The binder covered a loop-rich surface on a DnaJ chaperone C-terminal domain-containing protein from Pentapetalae, where hydrophobic side chains lay beside an arginine and exposed backbone groups. The binder was a 118-residue nanobody, numbered sequentially along its chain rather than by an antibody scheme.

Target: MPNENNFSVLMQVADDPVFVREGADVYVDANISFTQAILGGKVEVPTLSGKTQVNIPKGVQPGQLVVLRGKGLSKHGFLVDHGDQYVRFCINFPTAINERQHAILEEFAKEEINNQNDTSSEGNCFSSSMDRSDV

Starting binder: QVKLEESGGGLVQAGGSLRLSCAASGSTSSIISMGWFRQAPGKEREFVADIFGPGDSPYYADSVKGRFTIYRDNYKNTVYLQMNSLKPEDTAVYYCNAMLYGSGEHYWGQGTQVTVSS

Structure prediction before any mutation:
Amino acid sequence: MPNENNFSVLMQVADDPVFVREGADVYVDANISFTQAILGGKVEVPTLSGKTQVNIPKGVQPGQLVVLRGKGLSKHGFLVDHGDQYVRFCINFPTAINERQHAILEEFAKEEINNQNDTSSEGNCFSSSMDRSDV
Amino acid sequence: QVKLEESGGGLVQAGGSLRLSCAASGSTSSIISMGWFRQAPGKEREFVADIFGPGDSPYYADSVKGRFTIYRDNYKNTVYLQMNSLKPEDTAVYYCNAMLYGSGEHYWGQGTQVTVSS
């Protein structure tokens, strides 16, 4: 019975940030709402040295990265040299909304149609491929 | 507080092997990485290898890749450095390092001497 493995998993879950290492750099996801992505704001993000607030750029795209300089792991060469932390914005959409939210979104959708008629642009397809990500 | 205690250093001929151990005690539940640095006489301390996170992700300096292997025990309180194909250039004091999640503090062992004779 692998009781030690189960116990280790339980102890780890109690403090729950998931960091992914690449060399001296670390990556963490930041969950934000779609309204935060559009309007901007602030989100609390775990770092290796504690939590910090990160600005959400207005109009941030899914998977877009923000760099927290020096918040990674020690680099070769010097003890004080550290890599960076990258924060990847993950945009969440609600799976259920109330009647008031629905009405607000319907009004927003009407404005989208009007803006489409007022602008010359066809919609750009956003690439989800890695070829266009800025890391 | 975290206390680190190294062992396993010594004298070995070139081409030989040693295994270093570093045992952590005290408030160890916050340790997010453990690893090894080394310092040769007249040189700056340099990174050797570490192991990161609950997934035990290893990372190595280029100078030791393929010769050194880092791993941890099941309780993740002891890290090991298996050093194979040792060269005189590997002669140094080897220091264990642990980093704590949350505070970002680093803790260091006292160092253990590794001497590789030709």

All structures and binding outcomes here were predicted from modeled interfaces, not measured.

At the start, the binder's CDR2 paired D50 with target R21 in a salt bridge and set F52 against target F19, R21, L48 and L73. In CDR3, M99 and Y101 leaned on target L48, while G102 made backbone hydrogen bonds with target L48 and G50. Framework F37 and W108 met target L79, and F47 met target H76. Each step mutated the incumbent, the best design up to that point.

## Step 1: G53F

In terms of predicted binding, G53F in CDR2 made the binder superior to the starting design. Neither the glycine nor the phenylalanine touched the target consistently. Nearby, binder S57 gained a backbone hydrogen bond and packing with target R21, while binder Y101 lost target P17. Replacing a flexible glycine may have settled the loop, an indirect benefit. F53 was carried forward.

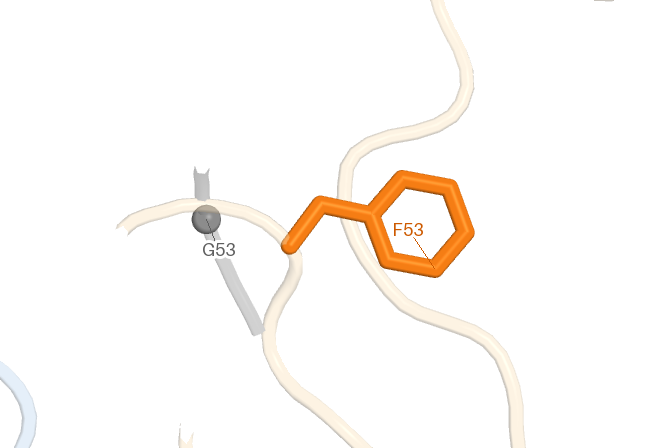
G53F, with no target residue near enough to draw; close-ups show old side chains in gray, new ones in orange and target residues in blue. Dashes in these pictures mark polar contacts in a single prediction; the description keeps to bonds found in a majority of the models.

## Step 2: G55R

Scored the G55R variant in CDR2; the predicted verdict was inconsequential. The glycine had made no lasting contact, and the arginine only grazed target V20. Its charge found no partner, which probably left it little to contribute. The incumbent stayed.

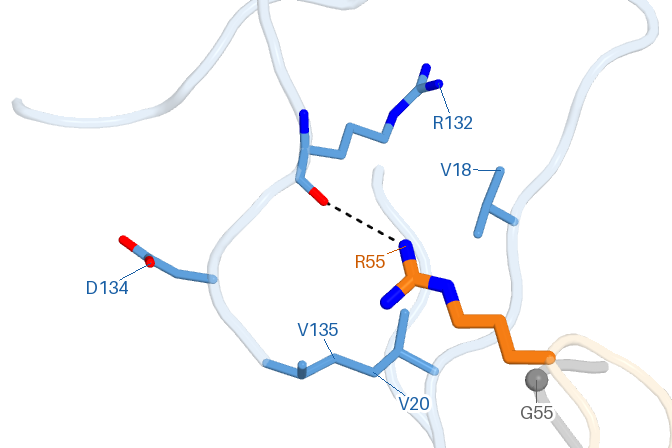
G55R with target V18, V20, R132, D134 and V135.

## Step 3: G55R, M99Y, G102S

Flagged G55R with the CDR3 mutations M99Y and G102S as probably looser than the incumbent. Binder R55 again brushed target V20, Y99 added target L73 to the methionine's L48 contact, and S102 kept the backbone bonds to target L48 and G50. These contacts did not explain the loss. Since G55R alone had been neutral, suspicion fell on the CDR3 changes or the combination.

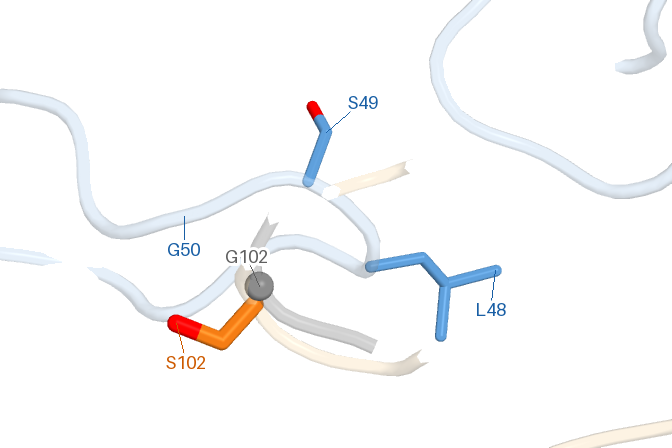
G102S with target L48, S49 and G50.

## Step 4: G55T, G102D, S103R

Predicted affinity after G55T, G102D and S103R stood far below the incumbent's. The variant could not be placed reliably on the target. Binder G102 had bonded to the backbone of target L48 and G50, and S103 had skimmed L48 and S49. Two charged side chains may have suited this close, uncharged stretch poorly, though no mutation was isolated.

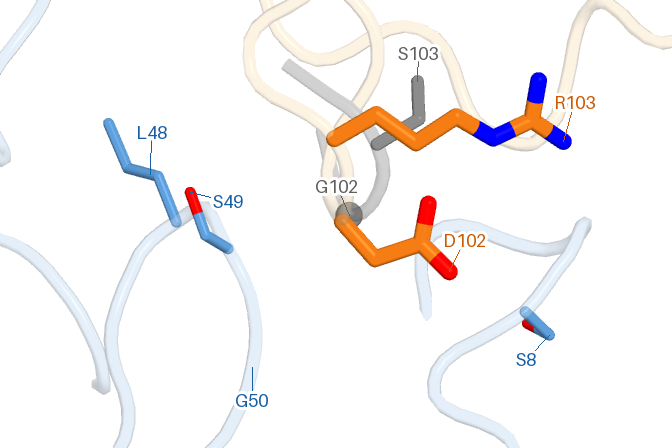
G102D and S103R with target S8, L48, S49 and G50.

## Step 5: S30L, G104R

For target binding, S30L in CDR1 and G104R in CDR3 presumably made the binder superior to the incumbent. Binder L30 lightly touched target F7, where the serine had held nothing. G104 had only skimmed target L48 and S49, whereas R104 lay against L48 and hydrogen-bonded to S49 and the backbone of G70 and G72. Arginine suits such a site, with a long aliphatic stem and a tip that donates hydrogen bonds.

The binder also repositioned: its F52 gained target V26, its M99 slipped from L48, and its G102 lost the bond to G50. Credit could not be divided, and both mutations were kept.

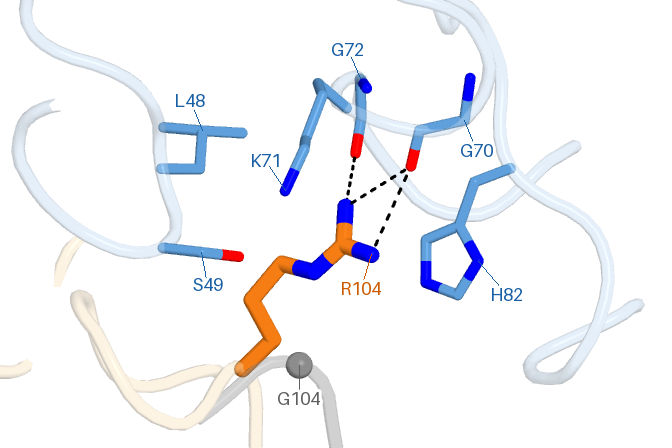
G104R with target L48, S49, G70, K71, G72 and H82.

## Step 6: L30M, S57R, P58L

Scored the L30M, S57R, P58L variant; the predicted verdict was strongly detrimental. No dependable binding geometry emerged. Binder L30 had been marginal, but S57 had held target R21, with P58 at the edge of that contact. An arginine beside the target's own could have been repelled, and losing the proline could have loosened CDR2.

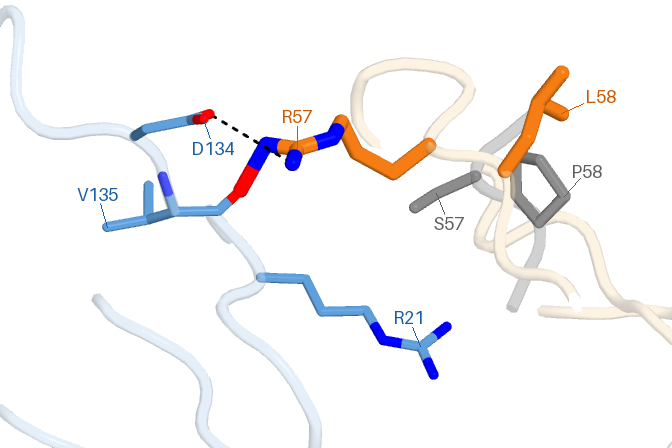
S57R and P58L with target R21, D134 and V135.

## Step 7: S29L, G55E, R104L

Flagged S29L, G55E and R104L together as probably much looser than the incumbent. The model left the binder's placement uncertain. Binder S29 and G55 had only brushed target F7 and P17, respectively, while R104 had made hydrogen bonds that a leucine side chain cannot. This step alone could not show which change mattered.

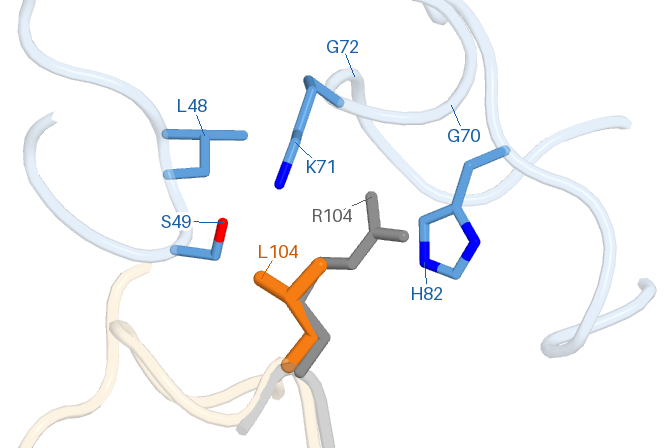
R104L with target L48, S49, G70, K71, G72 and H82.

## Step 8: S29Y, I31L, F52W

Modeled affinity after S29Y, I31L and F52W fell far below the incumbent's. The complex was too uncertain to give new contacts. The binder's CDR1 residues S29 and I31 had contributed little directly, but F52 had nestled among target F19, R21, V26, L48 and L73. A larger indole may not have fitted this mostly hydrophobic pocket.

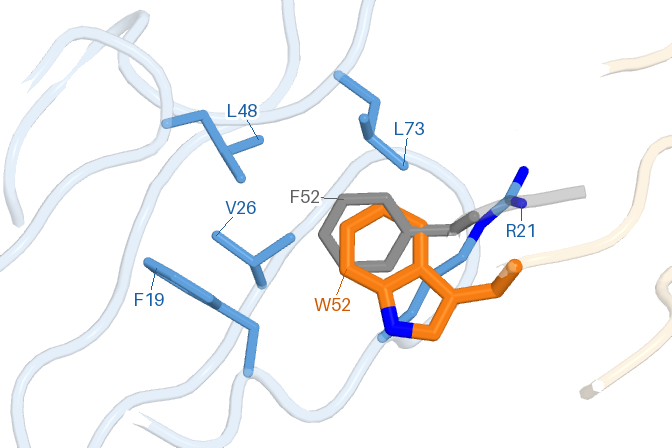
F52W with target F19, R21, V26, L48 and L73.

## Step 9: F52Y, R104Y

As to binding, F52Y with R104Y presumably made the binder greatly inferior to the incumbent. Again there was no trustworthy arrangement. Binder Y52 would have brought a hydroxyl into the pocket, and Y104 a rigid ring where arginine had reached target G70 and G72. Either could have been costly, although both changes at position 52 were consistent with a snug fit for phenylalanine.

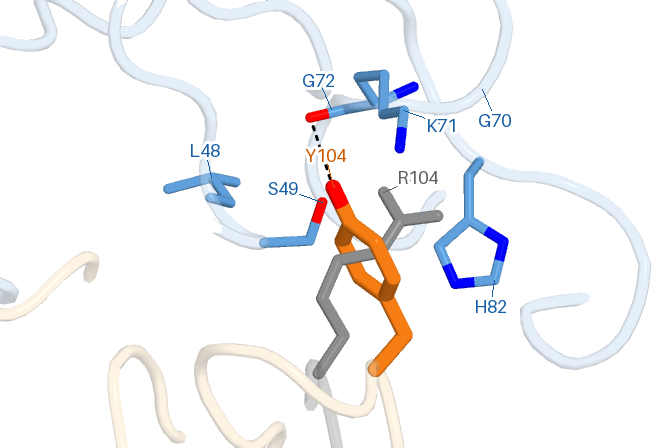
R104Y with target L48, S49, G70, K71, G72 and H82.

## Step 10: R104L

Scored R104L alone; the predicted verdict was inconsequential. The leucine rested against target L48 and S49 without the arginine's hydrogen bonds, and binder Y101 lost target F19. Those bonds thus looked dispensable, with contact at L48 perhaps sufficient. The loss in step 7 therefore pointed to S29L, G55E or the combination. The incumbent kept R104.

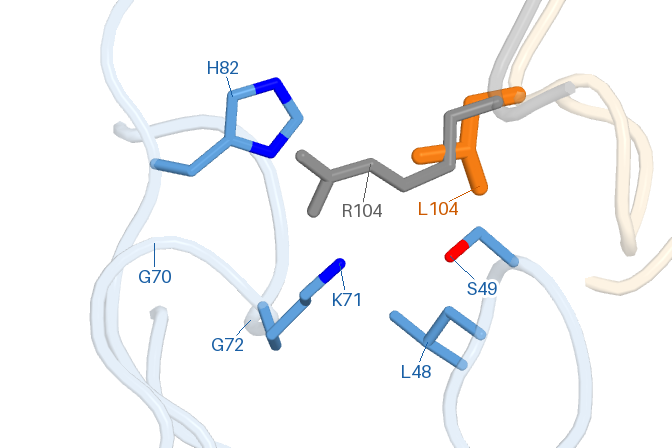
R104L with target L48, S49, G70, K71, G72 and H82.

## Step 11: L30I, D50E, S57T

Flagged L30I, D50E and S57T as probably far looser than the incumbent. The binder sat differently, with I30 against target Q12, V13 and A14. Its E50 kept the R21 salt bridge and added a hydrogen bond to target H76, but T57 gave up the serine's hold on R21.

Elsewhere, binder I32 reached target L48 and framework R72 paired with target D15, while binder F37 and F52 lost target G77 and V26, respectively. The new contacts did not compensate, perhaps because CDR2 was less well seated around target R21.

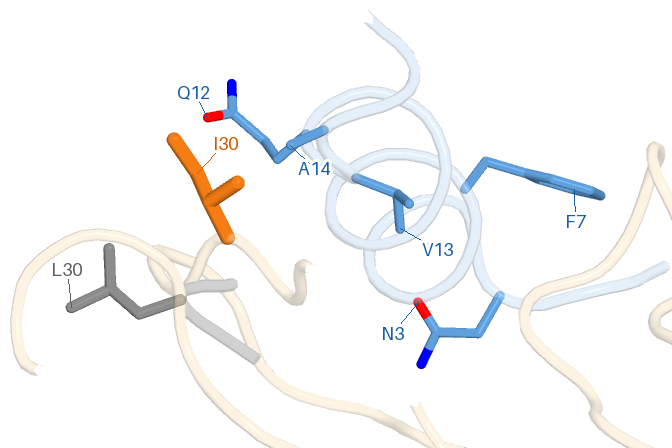
L30I with target N3, F7, Q12, V13 and A14.

## Step 12: I31E, M99W, Y101A

Computed affinity after I31E, M99W and Y101A stood well beneath the incumbent's, a large loss. No convincing complex formed. Binder I31 and M99 had had little or no contact, whereas Y101 had covered target F19 and L48 and hydrogen-bonded to the T47 backbone. Removing its ring and hydroxyl was a plausible cause, though the added charge and bulk were also candidates.

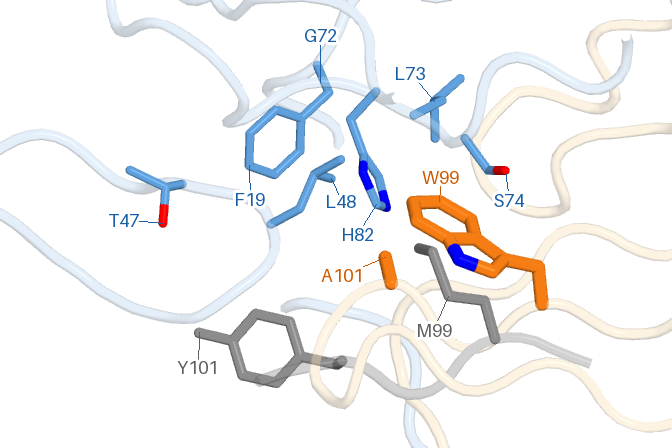
Y101A and M99W with target F19, T47, L48, G72, L73, S74 and H82.

## Step 13: S29V, G55R, L100G

In predicted binding, S29V, G55R and L100G made the binder superior to the incumbent. Binder R55 now lay along target P17 and V20 and hydrogen-bonded to the P17 backbone, where glycine had made only glancing contact. V29 brushed target Q12 instead of F7, and position 100 engaged the target neither before nor after.

The binder moved, bringing its L30 onto target Q12, its I32 onto A14 and its I31 into a backbone bond with A14. Binder F52 lost target V26, and Y59 left R21. G55R had been neutral in step 2, so any benefit from it seemed to depend on the surrounding changes. All three mutations were carried forward.

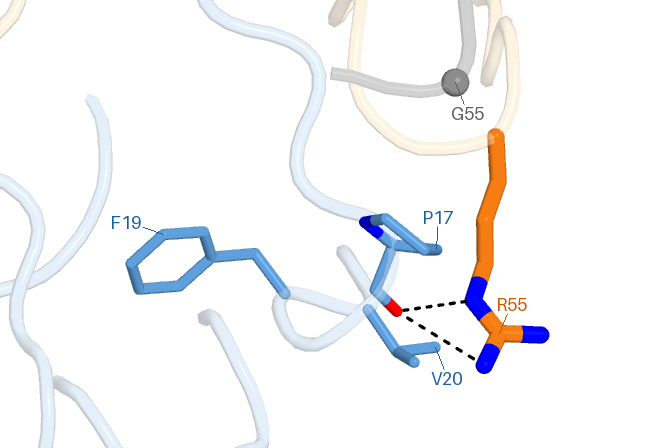
G55R with target P17, F19 and V20.

## Step 14: L30S, G102S

Scored the L30S, G102S variant; the predicted verdict was detrimental. Binder S30 only grazed target L10 and Q12, and S102 kept the backbone bond to target L48 but lost that to S49. Binder F53 and P54 came away from target D15, and R55 stopped lying against P17. Gains by binder F52 at target V26 and R104 at H82 apparently did not offset this weakened edge.

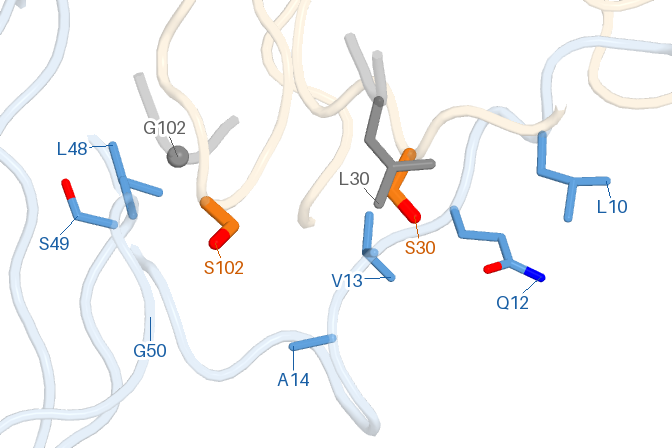
G102S and L30S with target L10, Q12, V13, A14, L48, S49 and G50.

## Step 15: P54K, Y59F, G102L

Flagged P54K, Y59F and G102L as probably much looser than the incumbent. The docking was unreliable. Binder P54 had fitted against target D15, D16 and F19, Y59 against G23 and H76, and G102 against the L48–S49 stretch. Lysine might have complemented the aspartates, but the variant also surrendered a loop-shaping proline and glycine.

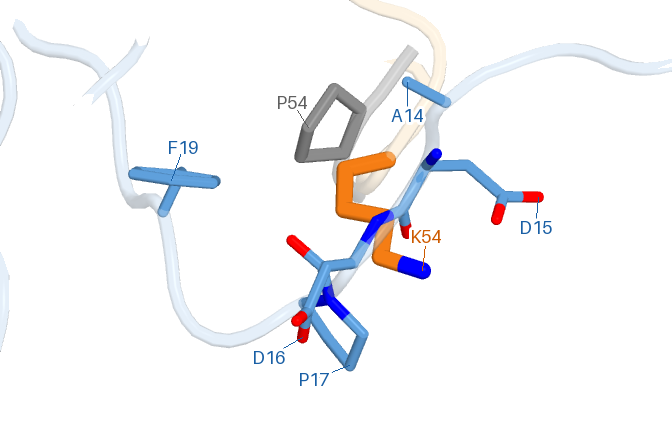
P54K, with the variant laid onto the earlier design's pose, beside target A14, D15, D16, P17 and F19.

## Step 16: R55Y, S57P, Y59F

Expected affinity after R55Y, S57P and Y59F stood far below the incumbent's. No binding mode was well supported. These CDR2 residues had spanned target P17, V20, R21, G23 and H76. Proline lacks a backbone NH and restricts the chain, so it may have disrupted binder position 57's bond with target R21.

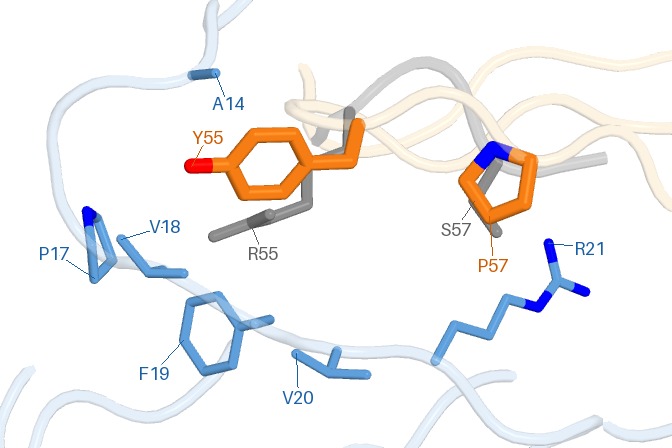
R55Y and S57P with target A14, P17, V18, F19, V20 and R21.

## Step 17: F53Y, Y59G

In terms of binding, F53Y with Y59G presumably left the binder far inferior to the incumbent. Its position on the target was unresolved. Binder F53 had rested on target V13 and D15, and Y59 on G23 and H76. Deleting the latter ring was the more drastic change, but the new hydroxyl at 53 could not be excluded.

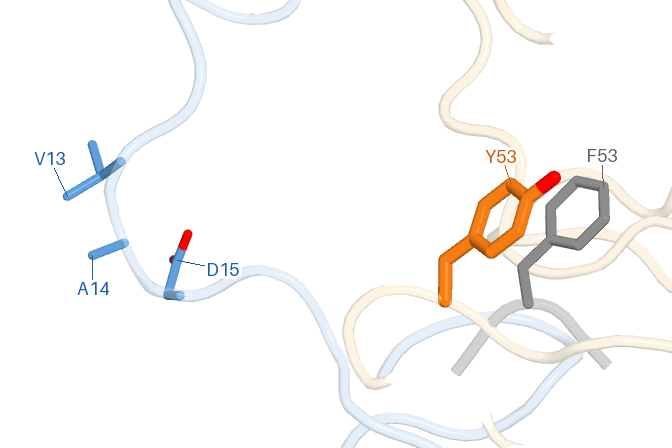
F53Y with target V13, A14 and D15.

## Step 18: G102Y, H106S

Scored the G102Y, H106S variant in CDR3; the predicted verdict was strongly detrimental. Binder Y102 merely skimmed target L48 and S49, losing glycine's backbone bonds. S106 lost the histidine's hydrogen bond to target S74 and its contact with L79. Binder I31 and I32 released target A14, and F53 left V13, although I32 and Y101 picked up V13 and I32 reached L48. Losing the CDR3 attachments probably outweighed those gains.

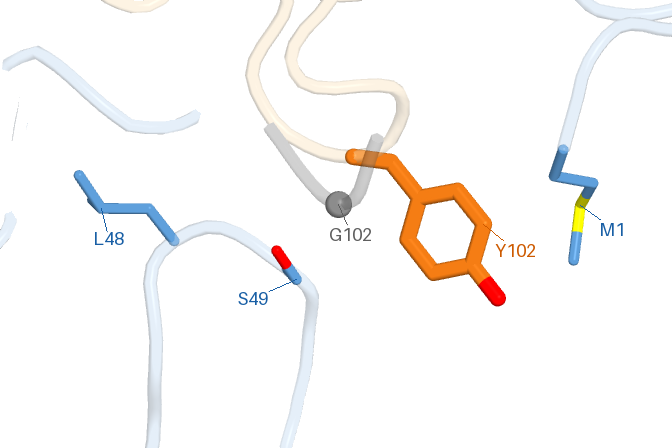
G102Y with target M1, L48 and S49.

## The resulting design

The best design came from step 13 and carried S29V, S30L, G53F, G55R, L100G and G104R. It was predicted to bind far better than the start, with moderate confidence in its interface.

Final binder: QVKLEESGGGLVQAGGSLRLSCAASGSTVLIISMGWFRQAPGKEREFVADIFFPRDSPYYADSVKGRFTIYRDNYKNTVYLQMNSLKPEDTAVYYCNAMGYGSREHYWGQGTQVTVSS

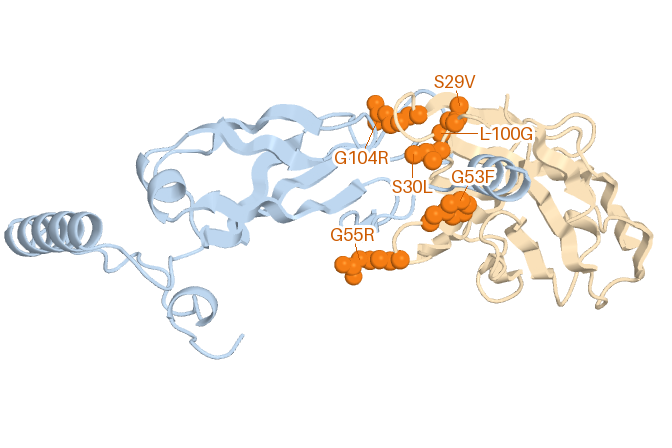
The whole final complex, with the target in pale blue, the binder in pale orange and side chains that differ from the start as orange spheres.

## What this target wants

The predictions favored aromatic cover for target F19 and L48, supplied by binder F52 and Y101. They favored holding target R21 with an acidic D50 and a small S57, with Y59 alongside at target H76. Binder G102 allowed close backbone pairing with target L48, while H106 and framework F37 and W108 covered target L79. At binder position 104, arginine and leucine performed alike, and both touched target L48.

Along target Q12 to V20, the favored design placed hydrophobic L30, I32, F53 and P54, a backbone bond from I31, and the long R55. Its framework R72 and K76 formed salt bridges with target D15.

The predictions argued against enlarging binder F52, stripping the rings from Y59 or Y101, replacing S57, or giving G102 a side chain. Every such variant fared worse, although each carried other mutations, so these cautions remained inferences. Extra contacts alone did not ensure better predicted binding.